# Editing an antibody Fv against ribosomal protein L29

The target was 50S ribosomal protein L29 from a Micrarchaeota archaeon. All structures were modeled, and each statement about binding is a prediction from the modeled interface, not a measurement.

Target sequence: MAVIKKNELKEMSAKAAQAKIADLEKAILELHGEGKREKVKPLRRTIAKLKTHIGQVMASTGEKPKV

Starting design: VH: QVQLVESGGGVVQPGGSLRLSCAASGFTFSDNSMHWVRQVPGKGLEWVAIILKTLNLKYYADSVQGRFTISRDNSKKTLFLRMNSLRAEDTAVYYCAKKDRGQRFFAYWGQGTLVTVSS VL: DIQMTQSPSTLSASVGDRVTITCRASQGISNYLAWYQQKPGKAPKLLIYKASNLQSGVPSRFSGSGSGTEFTLTITSLQPEDFATYYCQQDYDDTTFGQGTKVEIK

Computed backbone of the complex, before any changes:
């Protein structure tokens, strides 16, 4: 299942997206500790989508990406 | 002392539903990923599901994916397993289990609760 | 999916015997293996973690060895309370258990 839905992503502020990335990074570490390495890839893809979203939001508002 | 106590097992017909509970004490519940593991009577063990402490992310064995839902209530220190579309092969003793801090293996188990799926 | 195969399925032994149980993984799992003991009507009890480390409170007559694909659990002097079923479990990639080895009194 997707970690974040497409409609949730496009309504997300840059700050909320940054906080979500931090939580997903903690979850990745936890999955490694649980021996669930194959479950990490969807989280990494979600992080990539969030980073792209932050860049798009900041470009549309004139702010520079902080990530 | 870590304690895990399962309840909610019983006899159900195929296609039925059941909700298991696991009451936890003796540790900080919200800081721990929690698991369900099942055992067919007289046979082997099968990991069923995990709920992570981070974001409550949930993962399931292929055999139960789409039919079972793991959840938790941190304020009540309770783990749940909702089982839908039950099949005869789901007949098992269901354990909640957790790992010790910094380890990968189940140091703590409940006593188990029996689920029997029979017509 | 990593399959764990135990041998033997059943083992008859006497008090005082040296008992060895083997667990084989279908692919390399480094040292990510545990051994559990289970008595009838009870939950599994962790004996050995990371292939060779004795869990706190487990008697020193229990030991584990191996790495990669071949692992053993050894009981050096079988006691009456050791008659039980033993399971191995890998945690290298996902979680899977061996089918169990029942140790019975001869």

Numbering runs sequentially along each chain, not by an antibody scheme. Binder residues are marked VH or VL, and unmarked residues are the target's.

The starting design sat across two helices and the loop between them. CDR-H2 lay along the first helix from Asp23 to Glu34 and reached Lys39 and Leu43 on the second. VH Ser33 hydrogen-bonded to Glu30, while VH His35 and VH Lys99 engaged Glu34. CDR-L3 followed Gly35 through Glu38. Each step was compared with the template, the best design up to that point.

## Step 1

VH p.Ile50Glu/p.Tyr59Ile, both in CDR-H2, was computed to be strongly unfavorable. VH Ile50 had packed against Glu34, and VH Tyr59 against Leu31 and Lys39. The variant had no reliable pose. An acid beside Glu34 and the missing ring were both plausible causes.

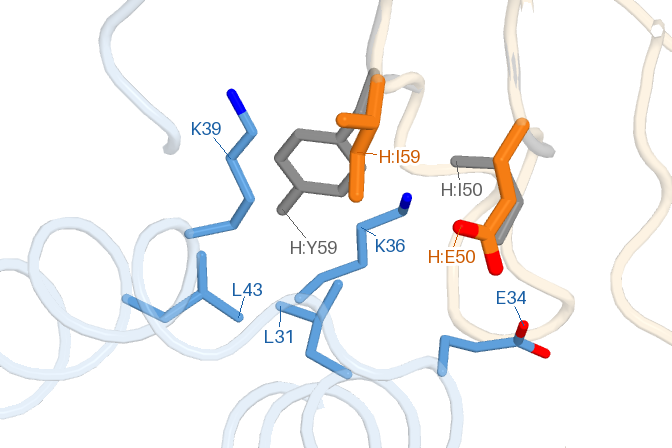
VH p.Ile50Glu/p.Tyr59Ile laid onto the template's pose near Leu31, Glu34 and Lys39, with old side chains gray, new ones orange and target residues blue. Only one of the repeated predictions is pictured each time, with dashes for its possible hydrogen bonds; the discussion ignores those that don't recur across predictions.

## Step 2

Pairing VH p.Ile50Tyr with VL p.Asp91Lys in CDR-L3 was computed to be unfavorable. VH Tyr50 still lay against Glu34. VL Lys91 formed a salt bridge to Glu34, which the aspartate had only grazed. However, VH Lys99 lost its own bridge to that residue, and framework VH Trp47 lost its packing on Lys36, so the new charge pair may merely have displaced an old one.

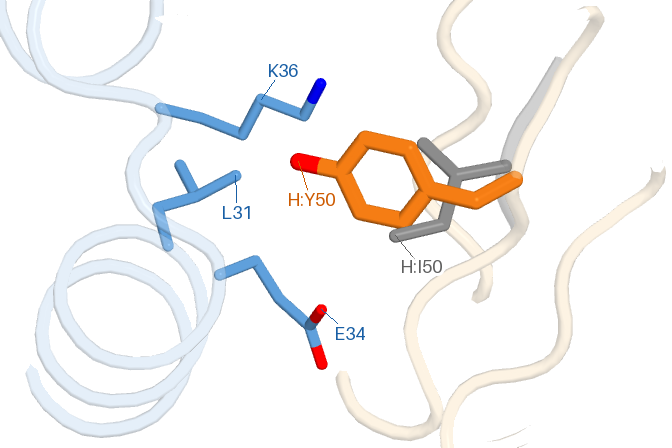
VH p.Ile50Tyr with Leu31, Glu34 and Lys36.

## Step 3

For VH p.Leu55His in CDR-H2, the computed effect was strongly unfavorable. The leucine had rested on Asp23 and Leu24, and histidine left the docking uncertain. A polar ring probably suited this contact less than an aliphatic side chain did.

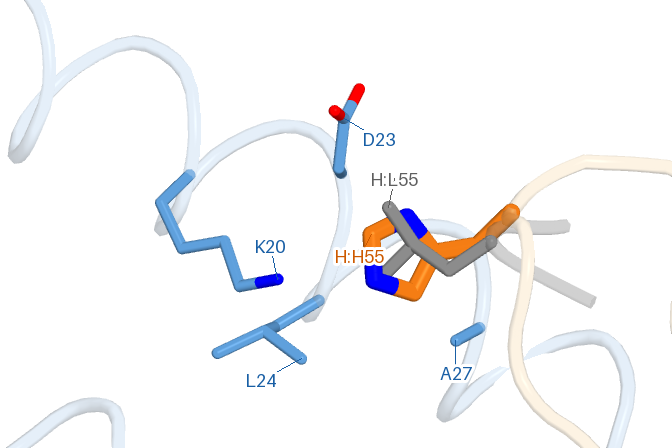
VH p.Leu55His with Lys20, Asp23, Leu24 and Ala27.

## Step 4

VH p.Thr54Ser/p.Tyr59Asn, in CDR-H2, was also computed to be strongly unfavorable. VH Thr54 had packed on Lys26 and Ala27 and hydrogen-bonded to Glu30. Serine kept a hydroxyl but lacked the methyl, while asparagine removed the ring over Leu31. No dependable pose remained, and the two effects could not be separated.

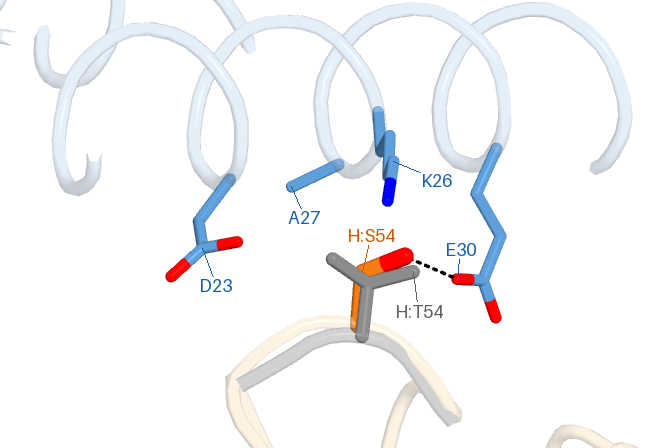
VH p.Thr54Ser with Asp23, Lys26, Ala27 and Glu30.

## Step 5

Enlarging a CDR-H2 side chain with VH p.Leu52Phe was computed to be highly unfavorable. The leucine had fitted against Glu30 and Leu31, whereas the variant could not be placed with confidence. The rigid ring may have been the wrong shape for this stretch of helix.

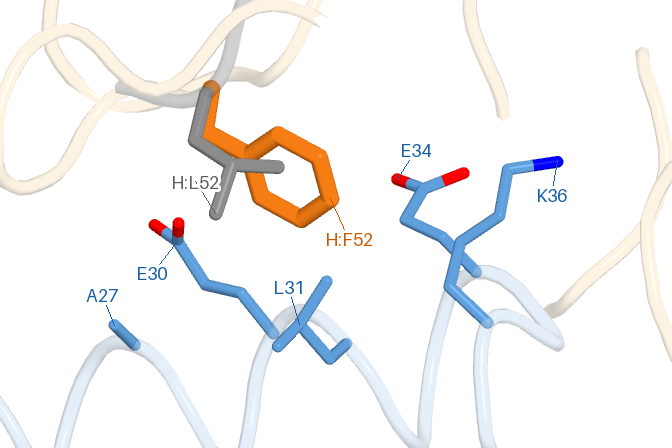
VH p.Leu52Phe with Ala27, Glu30, Leu31 and Glu34.

## Step 6

On its own, VH p.Tyr59Ser was computed to be strongly unfavorable, and it gave no trustworthy pose. Serine was presumably too small to cover Leu31 and Lys39. Loss of the tyrosine could therefore have been enough to explain steps 1 and 4.

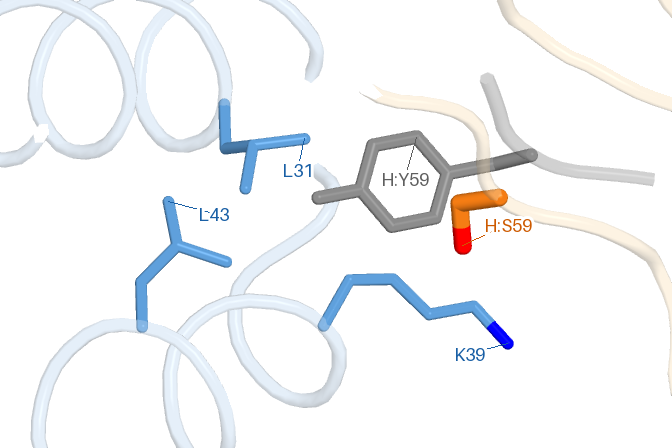
VH p.Tyr59Ser with Leu31, Lys39 and Leu43.

## Step 7

VH p.Gly102Lys/VL p.Asp93Lys, in CDR-H3 and CDR-L3, was computed to be favorable. VH position 102 made no lasting target contact before or after. VL Asp93 had sat near the like-charged Glu38, whereas the lysine formed a backbone-to-backbone hydrogen bond with it. VH Ser33 gained packing on Glu34, although two salt bridges disappeared: VH Lys99 to Glu34 and VL Asp94 to Lys36.

Relief of repulsion was a plausible explanation, but neither edit was tested alone. Both entered the template.

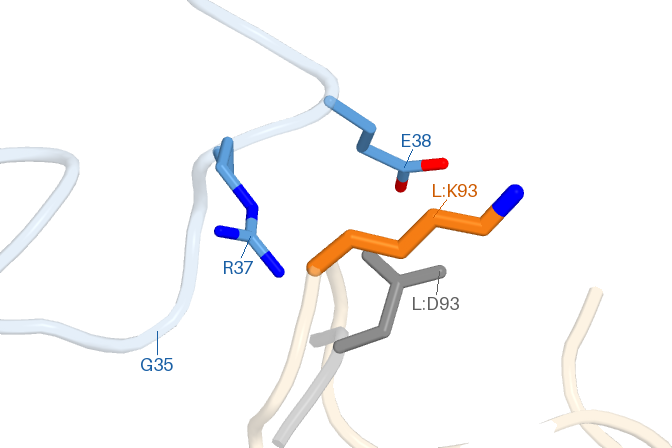
VL p.Asp93Lys with Gly35, Arg37 and Glu38.

## Step 8

The isomer swap VH p.Leu52Ile was computed to be unfavorable. Both side chains packed on Ala27, Glu30 and Leu31, so the contacts did not explain the difference. Together with step 5, it suggested a preference for leucine's particular shape.

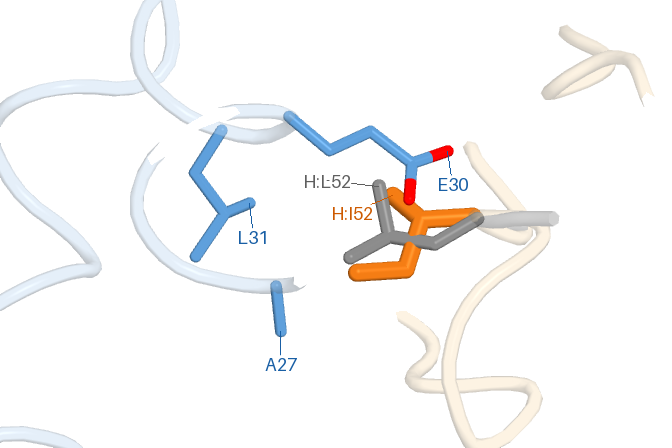
VH p.Leu52Ile with Ala27, Glu30 and Leu31.

## Step 9

In CDR-L3, VL p.Thr95Ile was computed to be favorable. The threonine's hydrogen bond to Lys36 gave way to packing on Gly35 and Lys36. Glycine leaves its backbone exposed and lysine has a long hydrocarbon stem, so a nonpolar partner may have suited this loop better than a hydroxyl. The edit was carried forward.

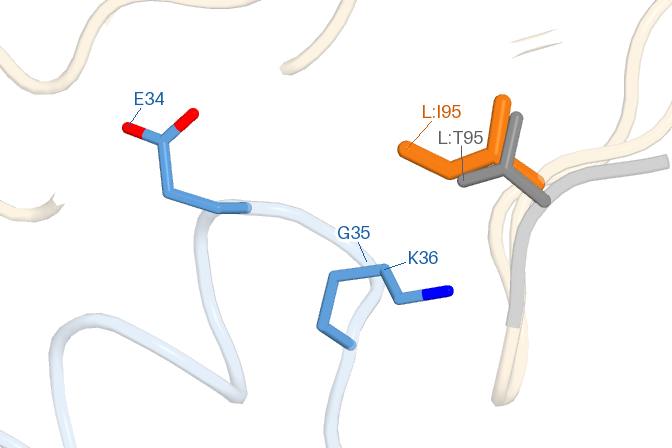
VL p.Thr95Ile with Glu34, Gly35 and Lys36.

## Step 10

A strongly unfavorable change was computed for VH p.Arg104Gln in CDR-H3. Arginine had hydrogen-bonded to the backbone of His32, but the shorter, neutral glutamine only brushed Gly33. CDR-L3 gained contacts with Glu38 while losing hydrogen bonds to Arg37, and VH Leu52 left Ala27. The arginine may have anchored the pose at the end of the helix.

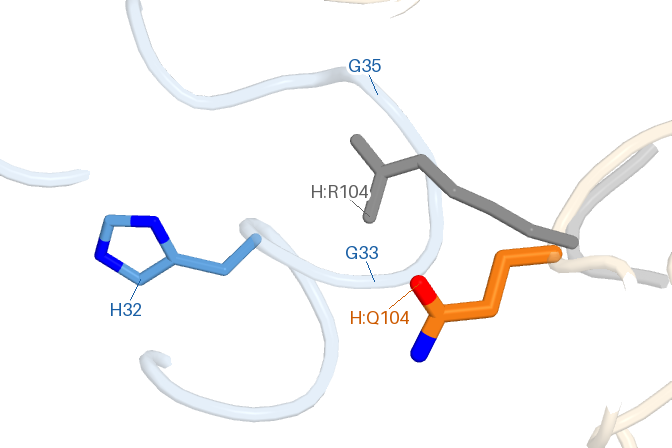
VH p.Arg104Gln with His32, Gly33 and Gly35.

## Step 11

VH p.Thr54His was computed to be about neutral and was not kept. Histidine gave up the threonine's packing on Asp23 but retained Lys26, Ala27 and the hydrogen bonding to Glu30. The position apparently had room for a larger polar side chain that preserved those contacts.

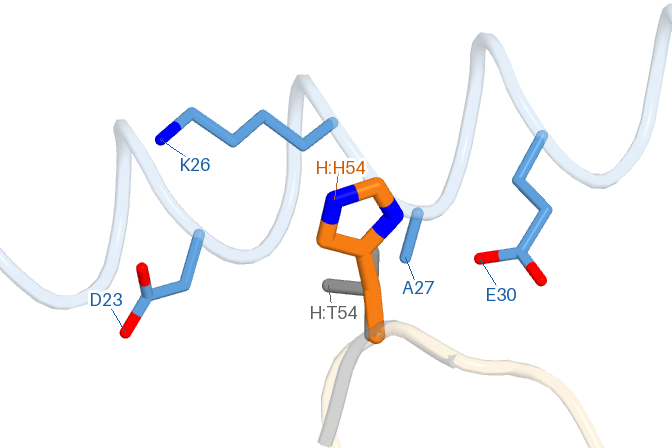
VH p.Thr54His with Asp23, Lys26, Ala27 and Glu30.

## Step 12

With VL p.Tyr92Lys in CDR-L3, the computed outcome was highly unfavorable. Tyrosine had packed on Arg37 and hydrogen-bonded to it, whereas lysine set a positive charge beside another. Neighboring VL Lys93 lost its backbone bonds to Arg37 and Glu38, despite new packing on the latter. Repulsion and the missing ring probably both contributed.

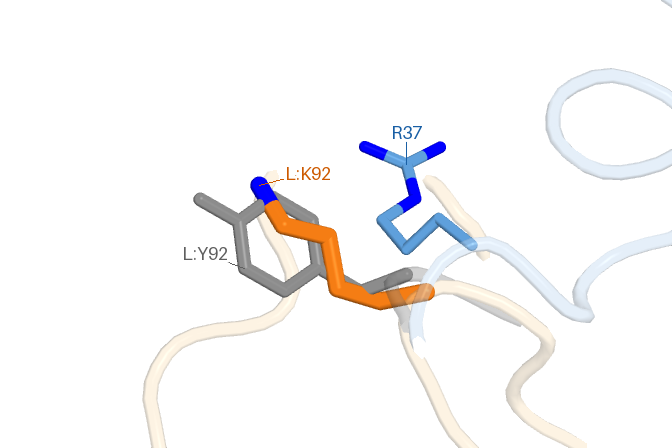
VL p.Tyr92Lys with Arg37.

## Step 13

VH p.Lys53Ser/p.Arg104Val, in CDR-H2 and CDR-H3, was computed to be strongly unfavorable. VH Ser53 kept the backbone bond to Glu30 and traded the lysine's packing for another hydrogen bond. VH Val104 lost the bond to His32 and scarcely reached Gly33. VL Asp94 regained its bridge to Lys36, but CDR-L3 shed contacts with Arg37. The resemblance to step 10 suggested that losing the arginine mattered here too.

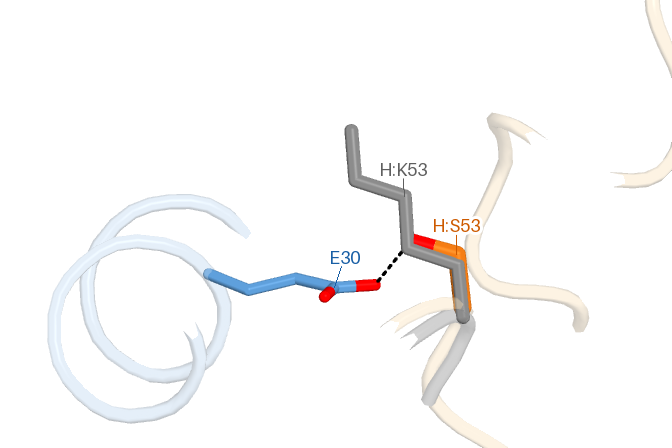
VH p.Lys53Ser with Glu30.

## Step 14

Together, VH p.Leu55Gly/VL p.Asp91Leu were computed to be strongly unfavorable. In the template, VH Leu55 packed on Asp23 and VL Asp91 on Gly35. The edits removed the first side chain and made the second nonpolar. The pose became uncertain, and either could have been responsible.

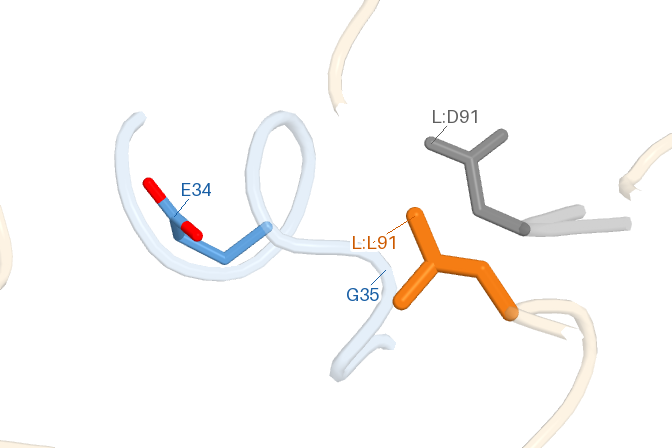
VL p.Asp91Leu with Glu34 and Gly35.

## Step 15

For VH p.Ile50Glu/VL p.Asp94Thr, the computed result was again strongly unfavorable, with no credible pose. VL Asp94 had bonded to Gly35 through its backbone and packed on the like-charged Glu38. Threonine removed that charge, but the glutamate at VH position 50 may have introduced worse repulsion at Glu34.

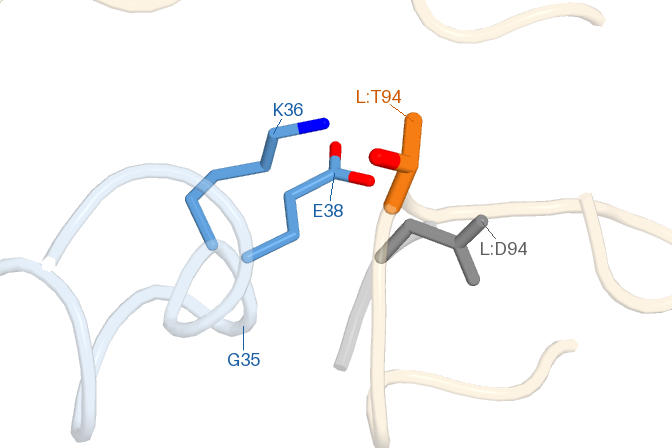
VL p.Asp94Thr laid onto the template's pose near Gly35, Lys36 and Glu38.

## Step 16

Replacing two tyrosines through VH p.Tyr59Arg/VL p.Tyr92Ile was computed to be highly unfavorable. One ring had covered Leu31 and Lys39, and the other had held Arg37. No reliable pose was found, in keeping with the separate losses of these rings in steps 6 and 12.

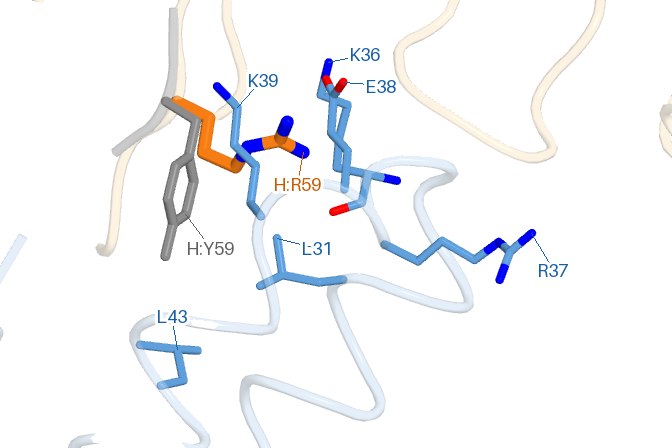
VH p.Tyr59Arg laid onto the template's pose near Leu31, Lys39 and Leu43.

## Step 17

VH p.Lys53Ser/p.Leu55Phe was computed to be strongly unfavorable. The serine again exchanged packing on Glu30 for a hydrogen bond, and the phenylalanine reached Lys20 and Leu24 as well as Asp23. Elsewhere, VH Leu52 left Ala27, VH Leu57 left Leu43, and VL Lys93 lost its backbone bond to Arg37. Local gains may have shifted the wider fit, though neither edit was isolated.

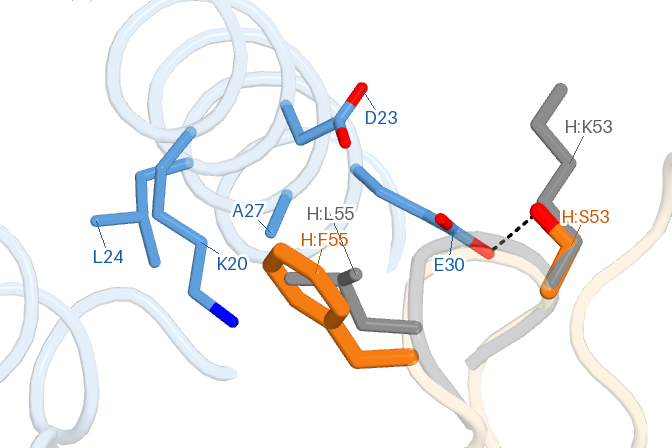
VH p.Lys53Ser/p.Leu55Phe with Lys20, Asp23, Leu24 and Glu30.

## The final design

The best design came from step 9 and carried VH p.Gly102Lys with VL p.Asp93Lys/p.Thr95Ile. It had a confident modeled interface and was computed to be far more favorable than the start.

Final design: VH: QVQLVESGGGVVQPGGSLRLSCAASGFTFSDNSMHWVRQVPGKGLEWVAIILKTLNLKYYADSVQGRFTISRDNSKKTLFLRMNSLRAEDTAVYYCAKKDRKQRFFAYWGQGTLVTVSS VL: DIQMTQSPSTLSASVGDRVTITCRASQGISNYLAWYQQKPGKAPKLLIYKASNLQSGVPSRFSGSGSGTEFTLTITSLQPEDFATYYCQQDYKDITFGQGTKVEIK

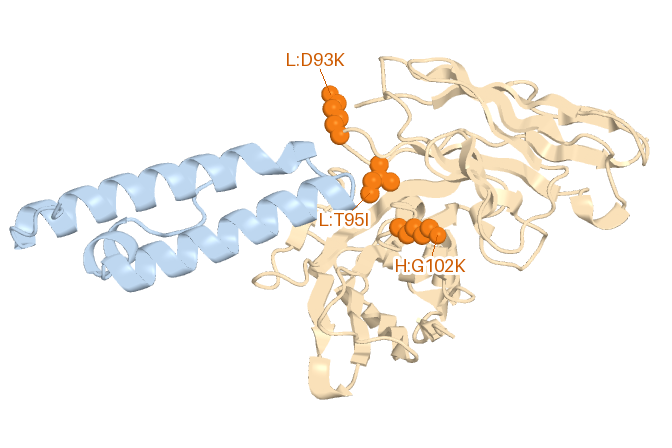
The whole final complex, with the target pale blue, the binder pale orange and side chains that differ from the start as orange spheres.

## What this target wants

Along the helices, the predictions favored leucine at VH positions 52 and 55, tyrosine at VH 59 over Leu31 and Lys39, and arginine at VH 104 reaching the His32 backbone. VH 54 accepted threonine or histidine, both bonding to Glu30. Glu34 stayed surrounded by VH Ser33, VH His35, VH Ile50 and VH Lys99, of which only the isoleucine was varied, always alongside another edit.

At the loop, they favored tyrosine at VL 92 against Arg37 and nonpolar isoleucine at VL 95 against Gly35 and Lys36. Lysine in place of the VL 93 acid near Glu38 was favored as part of a pair with VH Lys102.

The predictions argued against removing either tyrosine or the arginine, reshaping those leucines, or introducing like charges beside Arg37 and probably Glu34. They did not favor gaining a salt bridge or extra packing at the expense of established contacts elsewhere.